# Fitting a nanobody to a bacterial Sel1 repeat protein

The binder, a nanobody, covers a mostly helical surface of a bacterial Sel1 repeat family protein, where aromatic and aliphatic side chains lie among charged ones.

Target sequence: MILADYIAGEEANQRGDRQTAFQEFYAAAQKGDGRAYGKLGSMYLYGLGTKKDYHQAYIWFHMGYLTGERESERFRDAASSMMNRKEYLKAVDAAEIQRVKLNLGTEPPQQMPPKPNR

Starting binder: DVQLVESGGGSVQAGGSLRLSCAASGKLSPSAVHGWFRQAPGKEREGVAAGLNAFNMRYYADSVKGRFTVSLDNAENTVYLQMNSLKPEDTALYYCAANTRGPGNMRKPDNYDYWGQGTQVTVSS

In silico complex, binder last:
Amino acid sequence: MILADYIAGEEANQRGDRQTAFQEFYAAAQKGDGRAYGKLGSMYLYGLGTKKDYHQAYIWFHMGYLTGERESERFRDAASSMMNRKEYLKAVDAAEIQRVKLNLGTEPPQQMPPKPNR
Amino acid sequence: DVQLVESGGGSVQAGGSLRLSCAASGKLSPSAVHGWFRQAPGKEREGVAAGLNAFNMRYYADSVKGRFTVSLDNAENTVYLQMNSLKPEDTALYYCAANTRGPGNMRKPDNYDYWGQGTQVTVSS
């Protein structure tokens, strides 16, 4: 049995093994490896290696957002747009539970400005 | 609006390789999915491969898994489909597509809102 980690997930993703990629990214995300958050969210959003699940996609994109992952906020918002208000409020509550479980802050880290582009 | 232009099609013998290019003439949404589709005469258009650039996520149809690879050149705003170990059954008109309307099934043509004109790939025995 392959041990769960981010590298194994990315290797499986590259070869098109969606079920293995999901299992490895899921395990990495549960261990707090922030590199896996947006990838896991996208697998739920598009049903890659798992059933499509906008609730779970929202949760994991929110974790990515809180770690400063650039695209995660936009994808979190895309997932929320697929849910009605009741579903959205449940996802917000679940994301707070996951944030506490992962010991993440309530805001993304401060980002340095991009280098000037001349 | 985005325009998609494919290139790189042609004729090869079975076992050969081709690399298709899809140049985009505009910035696609960060939530955009780049798809590759193909259609042989008398058959339905089918999804071959797709990529979500933001997180480098990939999809491949079972018929091409292990032989085809999607890659992206962000500097050139271009998506590639590397096709190795080509078979006669890969003969088709190949299309590049982009989905910018939000989440959907990467395999379904109806979920893509921008399309190229197609490039012919012919694989002979």

All structures and effects on binding here come from computation, not experiment. Each candidate is made from the incumbent, the best design so far, and compared with it. Substitutions are always in the binder, and numbering is sequential along each chain, with no antibody scheme.

## Candidate 1

True or false: with F55W in CDR2, the candidate binds about as well as the incumbent?

Result: False; predicted binding is far worse. Tryptophan keeps phenylalanine's contacts, including target Phe61 and Phe75, reaches Ser42 and Ser72, and hydrogen-bonds to Glu69. However, binder Val33 and Leu52 lose target Tyr46, and binder Asn56 loses target Glu10, suggesting that the larger ring displaces its neighbours.

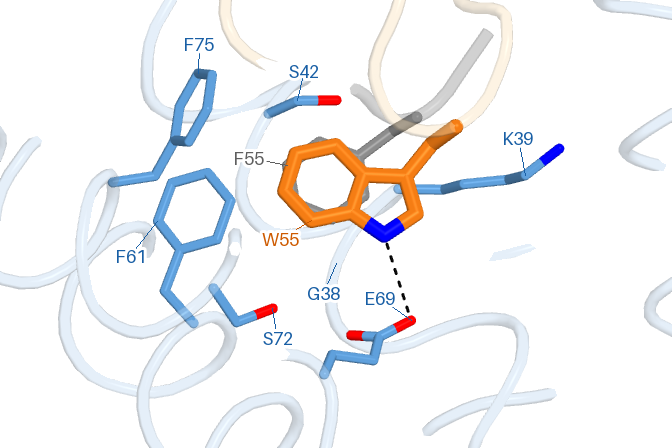
F55W, with the old side chain gray, the new one orange, and target residues including Phe61, Glu69 and Phe75 blue. Throughout, dashed lines are the polar contacts of just the one model drawn; the text follows the consensus of the predictions, so the two can differ.

## Candidate 2

How would L52N, F55L and Y59R in CDR2, with M106I in CDR3, change engagement?

Result: They greatly weaken predicted engagement. The original residues touch target Tyr46, Phe75 and Arg18, among others, but the candidate cannot be placed reliably. Lost hydrophobic packing is plausible, though no single substitution can be blamed.

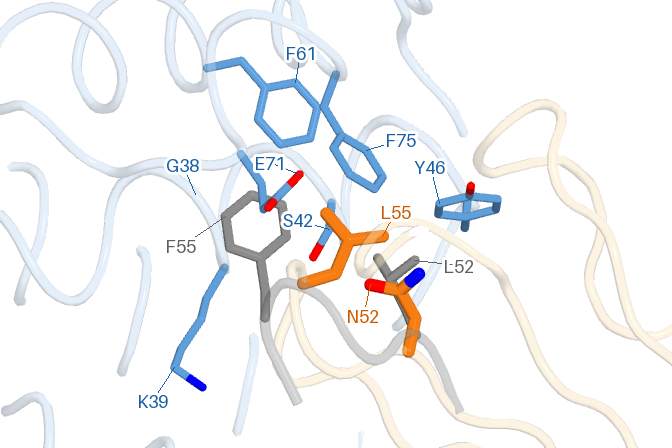
F55L and L52N, overlaid on the earlier pose near target Tyr46, Phe61 and Phe75.

## Candidate 3

Does the binder attach better after A54G in CDR2?

Result: No, it is predicted to attach far less well. Alanine rests against target Glu71 and Phe75; glycine makes no lasting contact, and the binder sits differently. Removing the methyl group may both cost packing and loosen the loop.

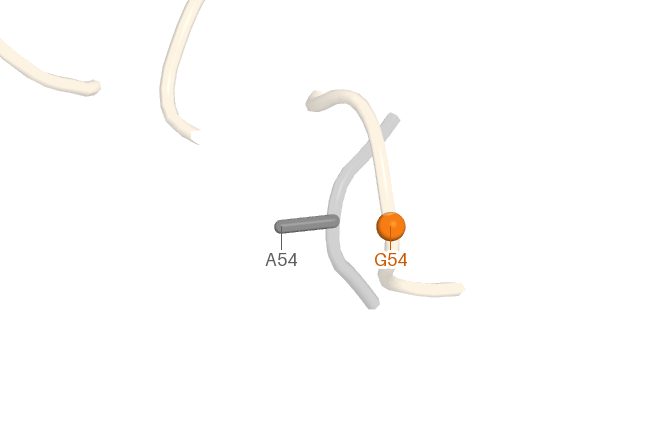
A54G, with the old binder overlaid on the new pose.

## Candidate 4

True or false: R58K in CDR2 leaves binding about equal?

Result: False; predicted binding improves, making this the incumbent. Lysine retains the positive charge and the backbone hydrogen bond to target Asn13, and adds packing against Gln14. That gain may outweigh the packing lost between binder Phe55 and target Lys39, and between binder Met57 and target Leu48.

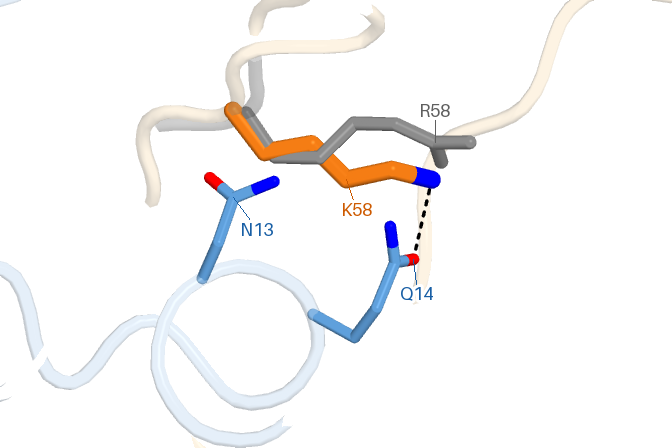
R58K beside target Asn13 and Gln14.

## Candidate 5

What do S29R and S31L in CDR1, with L52F and N56S in CDR2, do to engagement?

Result: Computed engagement falls sharply. Binder Phe52 adds target Ser42, but position 31 loses target Phe75, while contacts at 29 and 56 are unchanged. Other binder residues lose their hold on target Glu71, Tyr46 and Arg18, perhaps because added bulk disturbs the fit.

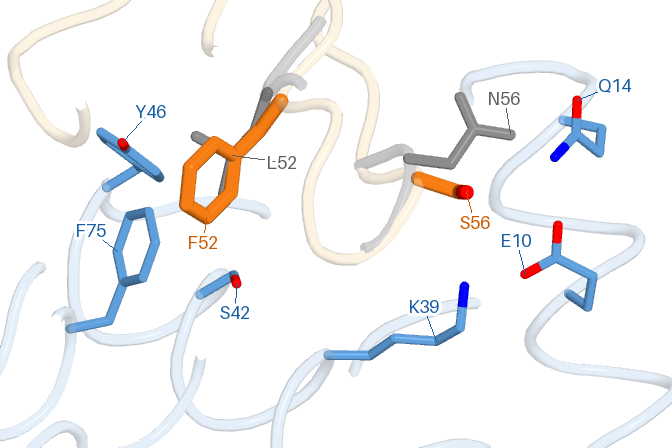
L52F and N56S with target Glu10, Ser42, Tyr46 and Phe75.

## Candidate 6

Is attachment better after S29T in CDR1 and L52V, F55Y and Y59R in CDR2?

Result: No, modelled attachment is far worse. In an altered pose, binder Val52 has no stable contact, and the ring at 55 leaves its pocket for target Tyr46. Position 59 abandons target Arg18, possibly through charge repulsion, and only grazes Ser81 and Met82.

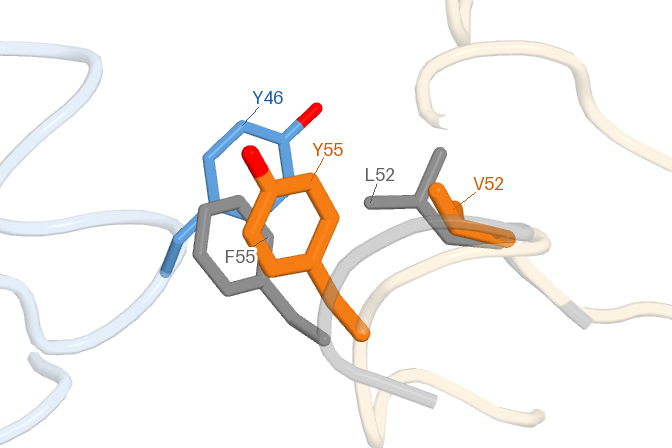
F55Y and L52V near target Tyr46, with the old binder overlaid on the new pose.

## Candidate 7

True or false: a candidate with G102L and N105S in CDR3 roughly matches the incumbent?

Result: False; it is predicted to bind better, and both substitutions carry forward. Binder Gly102 merely brushes target Tyr46, whereas leucine lies against Arg74, Phe75 and Ala78. Position 105 makes no lasting contact either way, so the new hydrophobic packing is the likelier explanation, though neither substitution is tested alone.

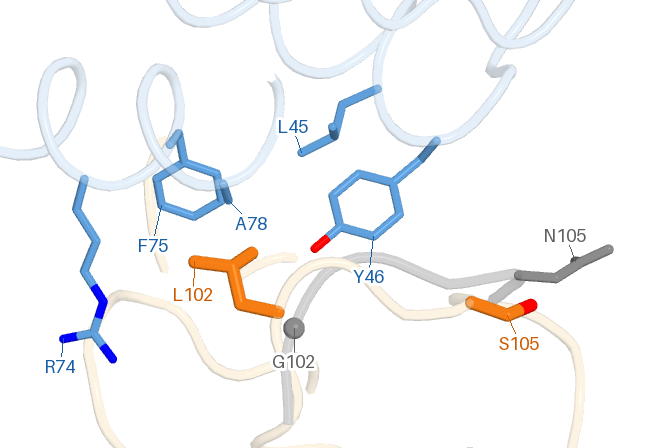
G102L and N105S with target Tyr46, Arg74, Phe75 and Ala78.

## Candidate 8

How would F55H in CDR2 affect engagement?

Result: It weakens predicted engagement. Histidine gains hydrogen bonds to target Ser42 and Glu69 but stops packing against Glu69 and Glu71, and binder Asp62 loses its salt bridge to target Arg18. Polar bonds apparently cannot replace the phenyl ring's fit.

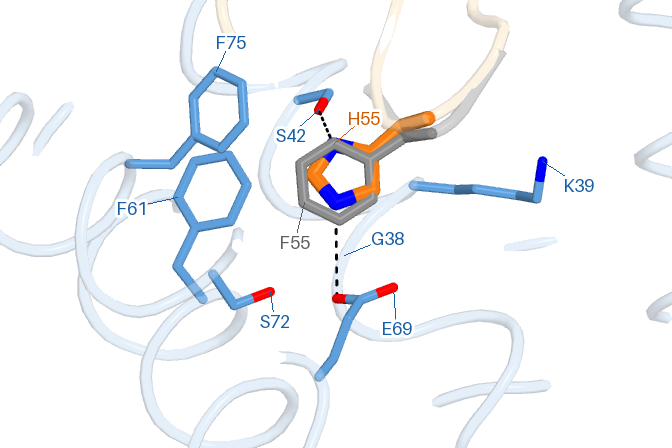
F55H among target Ser42, Phe61, Glu69 and Phe75.

## Candidate 9

Do M57I in CDR2 and P103L in CDR3 improve attachment?

Result: No, predicted attachment is about as before, and the incumbent stays. Isoleucine trades target Asn13 for Ser42, while leucine keeps target Ala78 and Met82 but loses Leu45. Both positions remain nonpolar, and new hydrogen bonds elsewhere may offset lost packing.

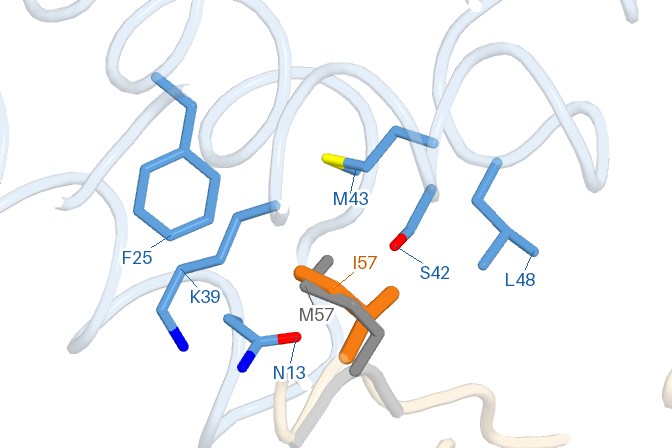
M57I near target Phe25, Lys39, Ser42 and Met43.

## Candidate 10

True or false: binding is about equal with and without N99L in CDR3?

Result: True, as predicted; the incumbent remains. Neither side chain touches the target consistently, which may explain the tolerance, although binder Pro103 loses target Ala78.

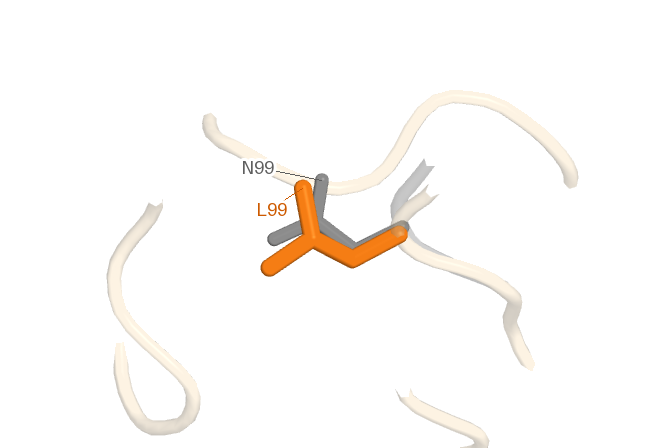
N99L in close-up, with no target residue near enough to draw.

## Candidate 11

How does engagement respond to L52K, F55D and N56W in CDR2, with R107K in CDR3?

Result: It is predicted to weaken greatly, and no dependable pose emerges. Charges replace the hydrophobic side chains covering target Tyr46, Phe61 and Phe75. Burying charge is costly, and target Glu69 and Glu71 might repel the aspartate, but the individual effects are unresolved.

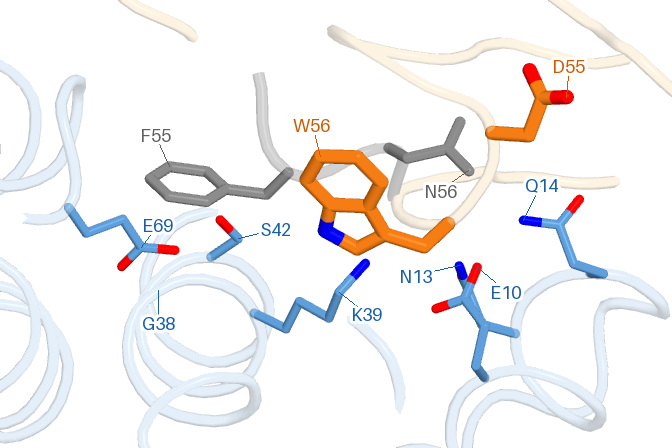
F55D and N56W, overlaid on the earlier pose near target Glu10, Asn13, Lys39 and Glu69.

## Candidate 12

Does the binder hold on better with H34L in CDR1 and M57I in CDR2?

Result: No, computed binding is about the same, so neither is kept. Position 34 has no stable contact before or after. Isoleucine retains target Lys39 and Met43 and exchanges Asn13 and Phe25 for Ser42, suggesting some latitude in packing here.

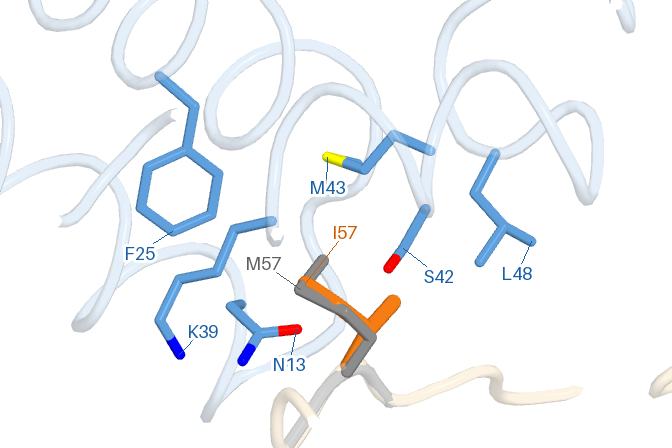
M57I beside target Lys39, Ser42 and Met43.

## Candidate 13

True or false: S29H in CDR1, M57Y in CDR2, and L102G and G104L in CDR3 together leave binding about level?

Result: False; predicted binding is far worse, with no trustworthy placement. Glycine removes the side chain that meets target Arg74, Phe75 and Ala78, and tyrosine may crowd methionine's site by target Phe25 and Met43. Any of the substitutions could contribute.

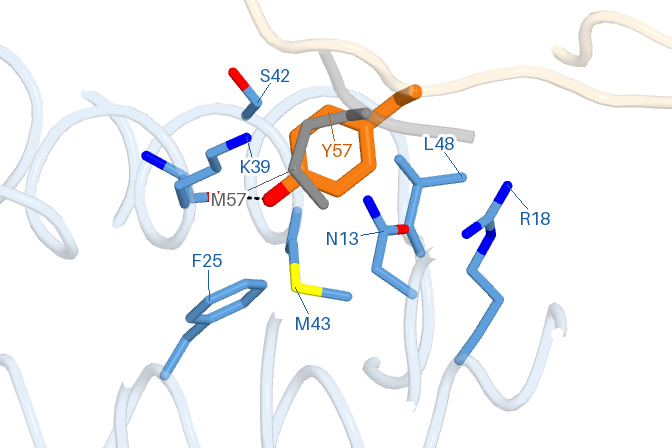
M57Y with target Asn13, Phe25, Lys39 and Met43.

## Candidate 14

How would N53S and M57I in CDR2, with P103L and N111D in CDR3, alter engagement?

Result: They strengthen predicted engagement, giving a new incumbent. Isoleucine keeps only target Lys39, leucine keeps target Ala78 and Met82, and positions 53 and 111 still lack stable contacts. Some packing is lost elsewhere, but binder Ser31 and Asn56 gain hydrogen bonds to target Glu71 and Glu10, respectively. Since M57I with P103L is neutral in candidate 9, N53S or N111D may help indirectly; their contacts do not show how.

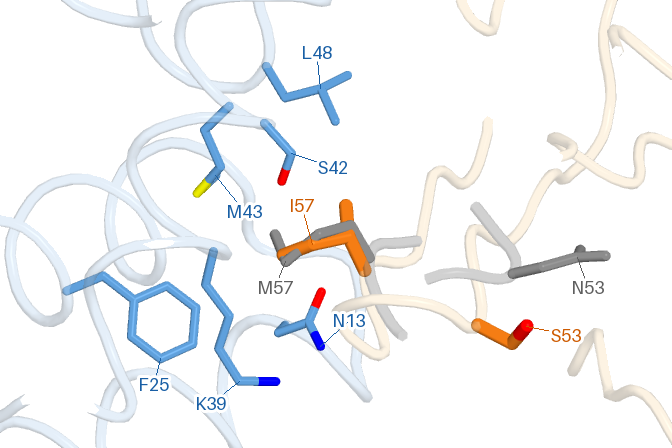
M57I and N53S with target Phe25, Lys39 and Met43.

## Candidate 15

Is the binder better attached after R107K in CDR3?

Result: No, expected attachment is about as before, and the incumbent stands. Binder Arg107 lies near the similarly charged target Arg18, whereas lysine makes no persistent contact. Any repulsion relieved seems minor.

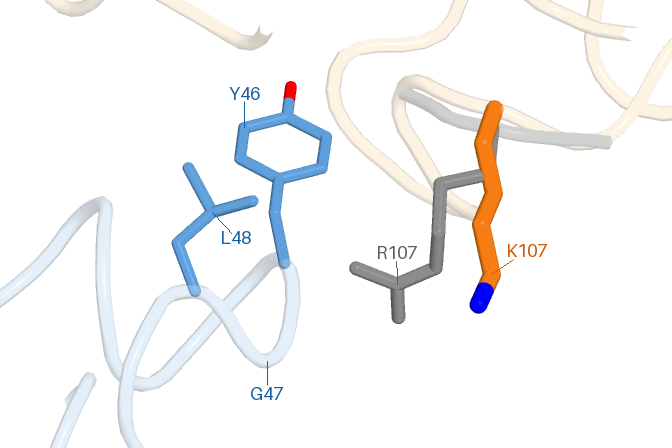
R107K with target Tyr46, Gly47 and Leu48.

## What this target wants

Candidate 14 is the best overall, with a confidently modelled interface and far better predicted binding than the start. It carries N53S, M57I, R58K, G102L, P103L, N105S and N111D.

Final binder: DVQLVESGGGSVQAGGSLRLSCAASGKLSPSAVHGWFRQAPGKEREGVAAGLSAFNIKYYADSVKGRFTVSLDNAENTVYLQMNSLKPEDTALYYCAANTRLLGSMRKPDDYDYWGQGTQVTVSS

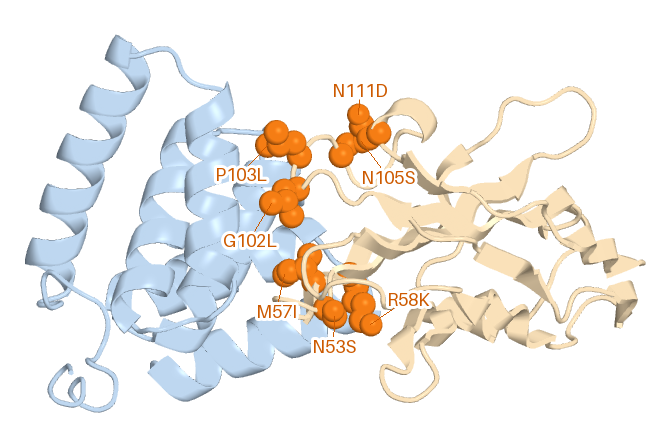
The final complex, with the target pale blue, the binder pale orange, and side chains that differ from the start as orange spheres.

The predictions favor a hydrophobic CDR2 core: phenylalanine at 55 against target Gly38, Lys39, Phe61 and Phe75, supported by alanine at 54 and leucine at 52. Position 57 accepts methionine or isoleucine. In CDR3, they favor nonpolar side chains, with binder Leu102 and Leu103 along the target helix from Arg74 to Met82, and binder Met106 on target Tyr46 and Leu48.

Polar contacts surround this core. Binder Ser31 bonds to target Glu71 and Arg74, binder Asn56 to target Glu10, and framework Asp62 to target Arg18. At 58, lysine is preferred to arginine beside target Gln14.

The predictions argue against tryptophan or histidine at 55 and glycine at 54. Less certainly, because the evidence comes from combined substitutions, they also disfavor polar or charged residues at 52, charge at 55, and removing the side chain at 102.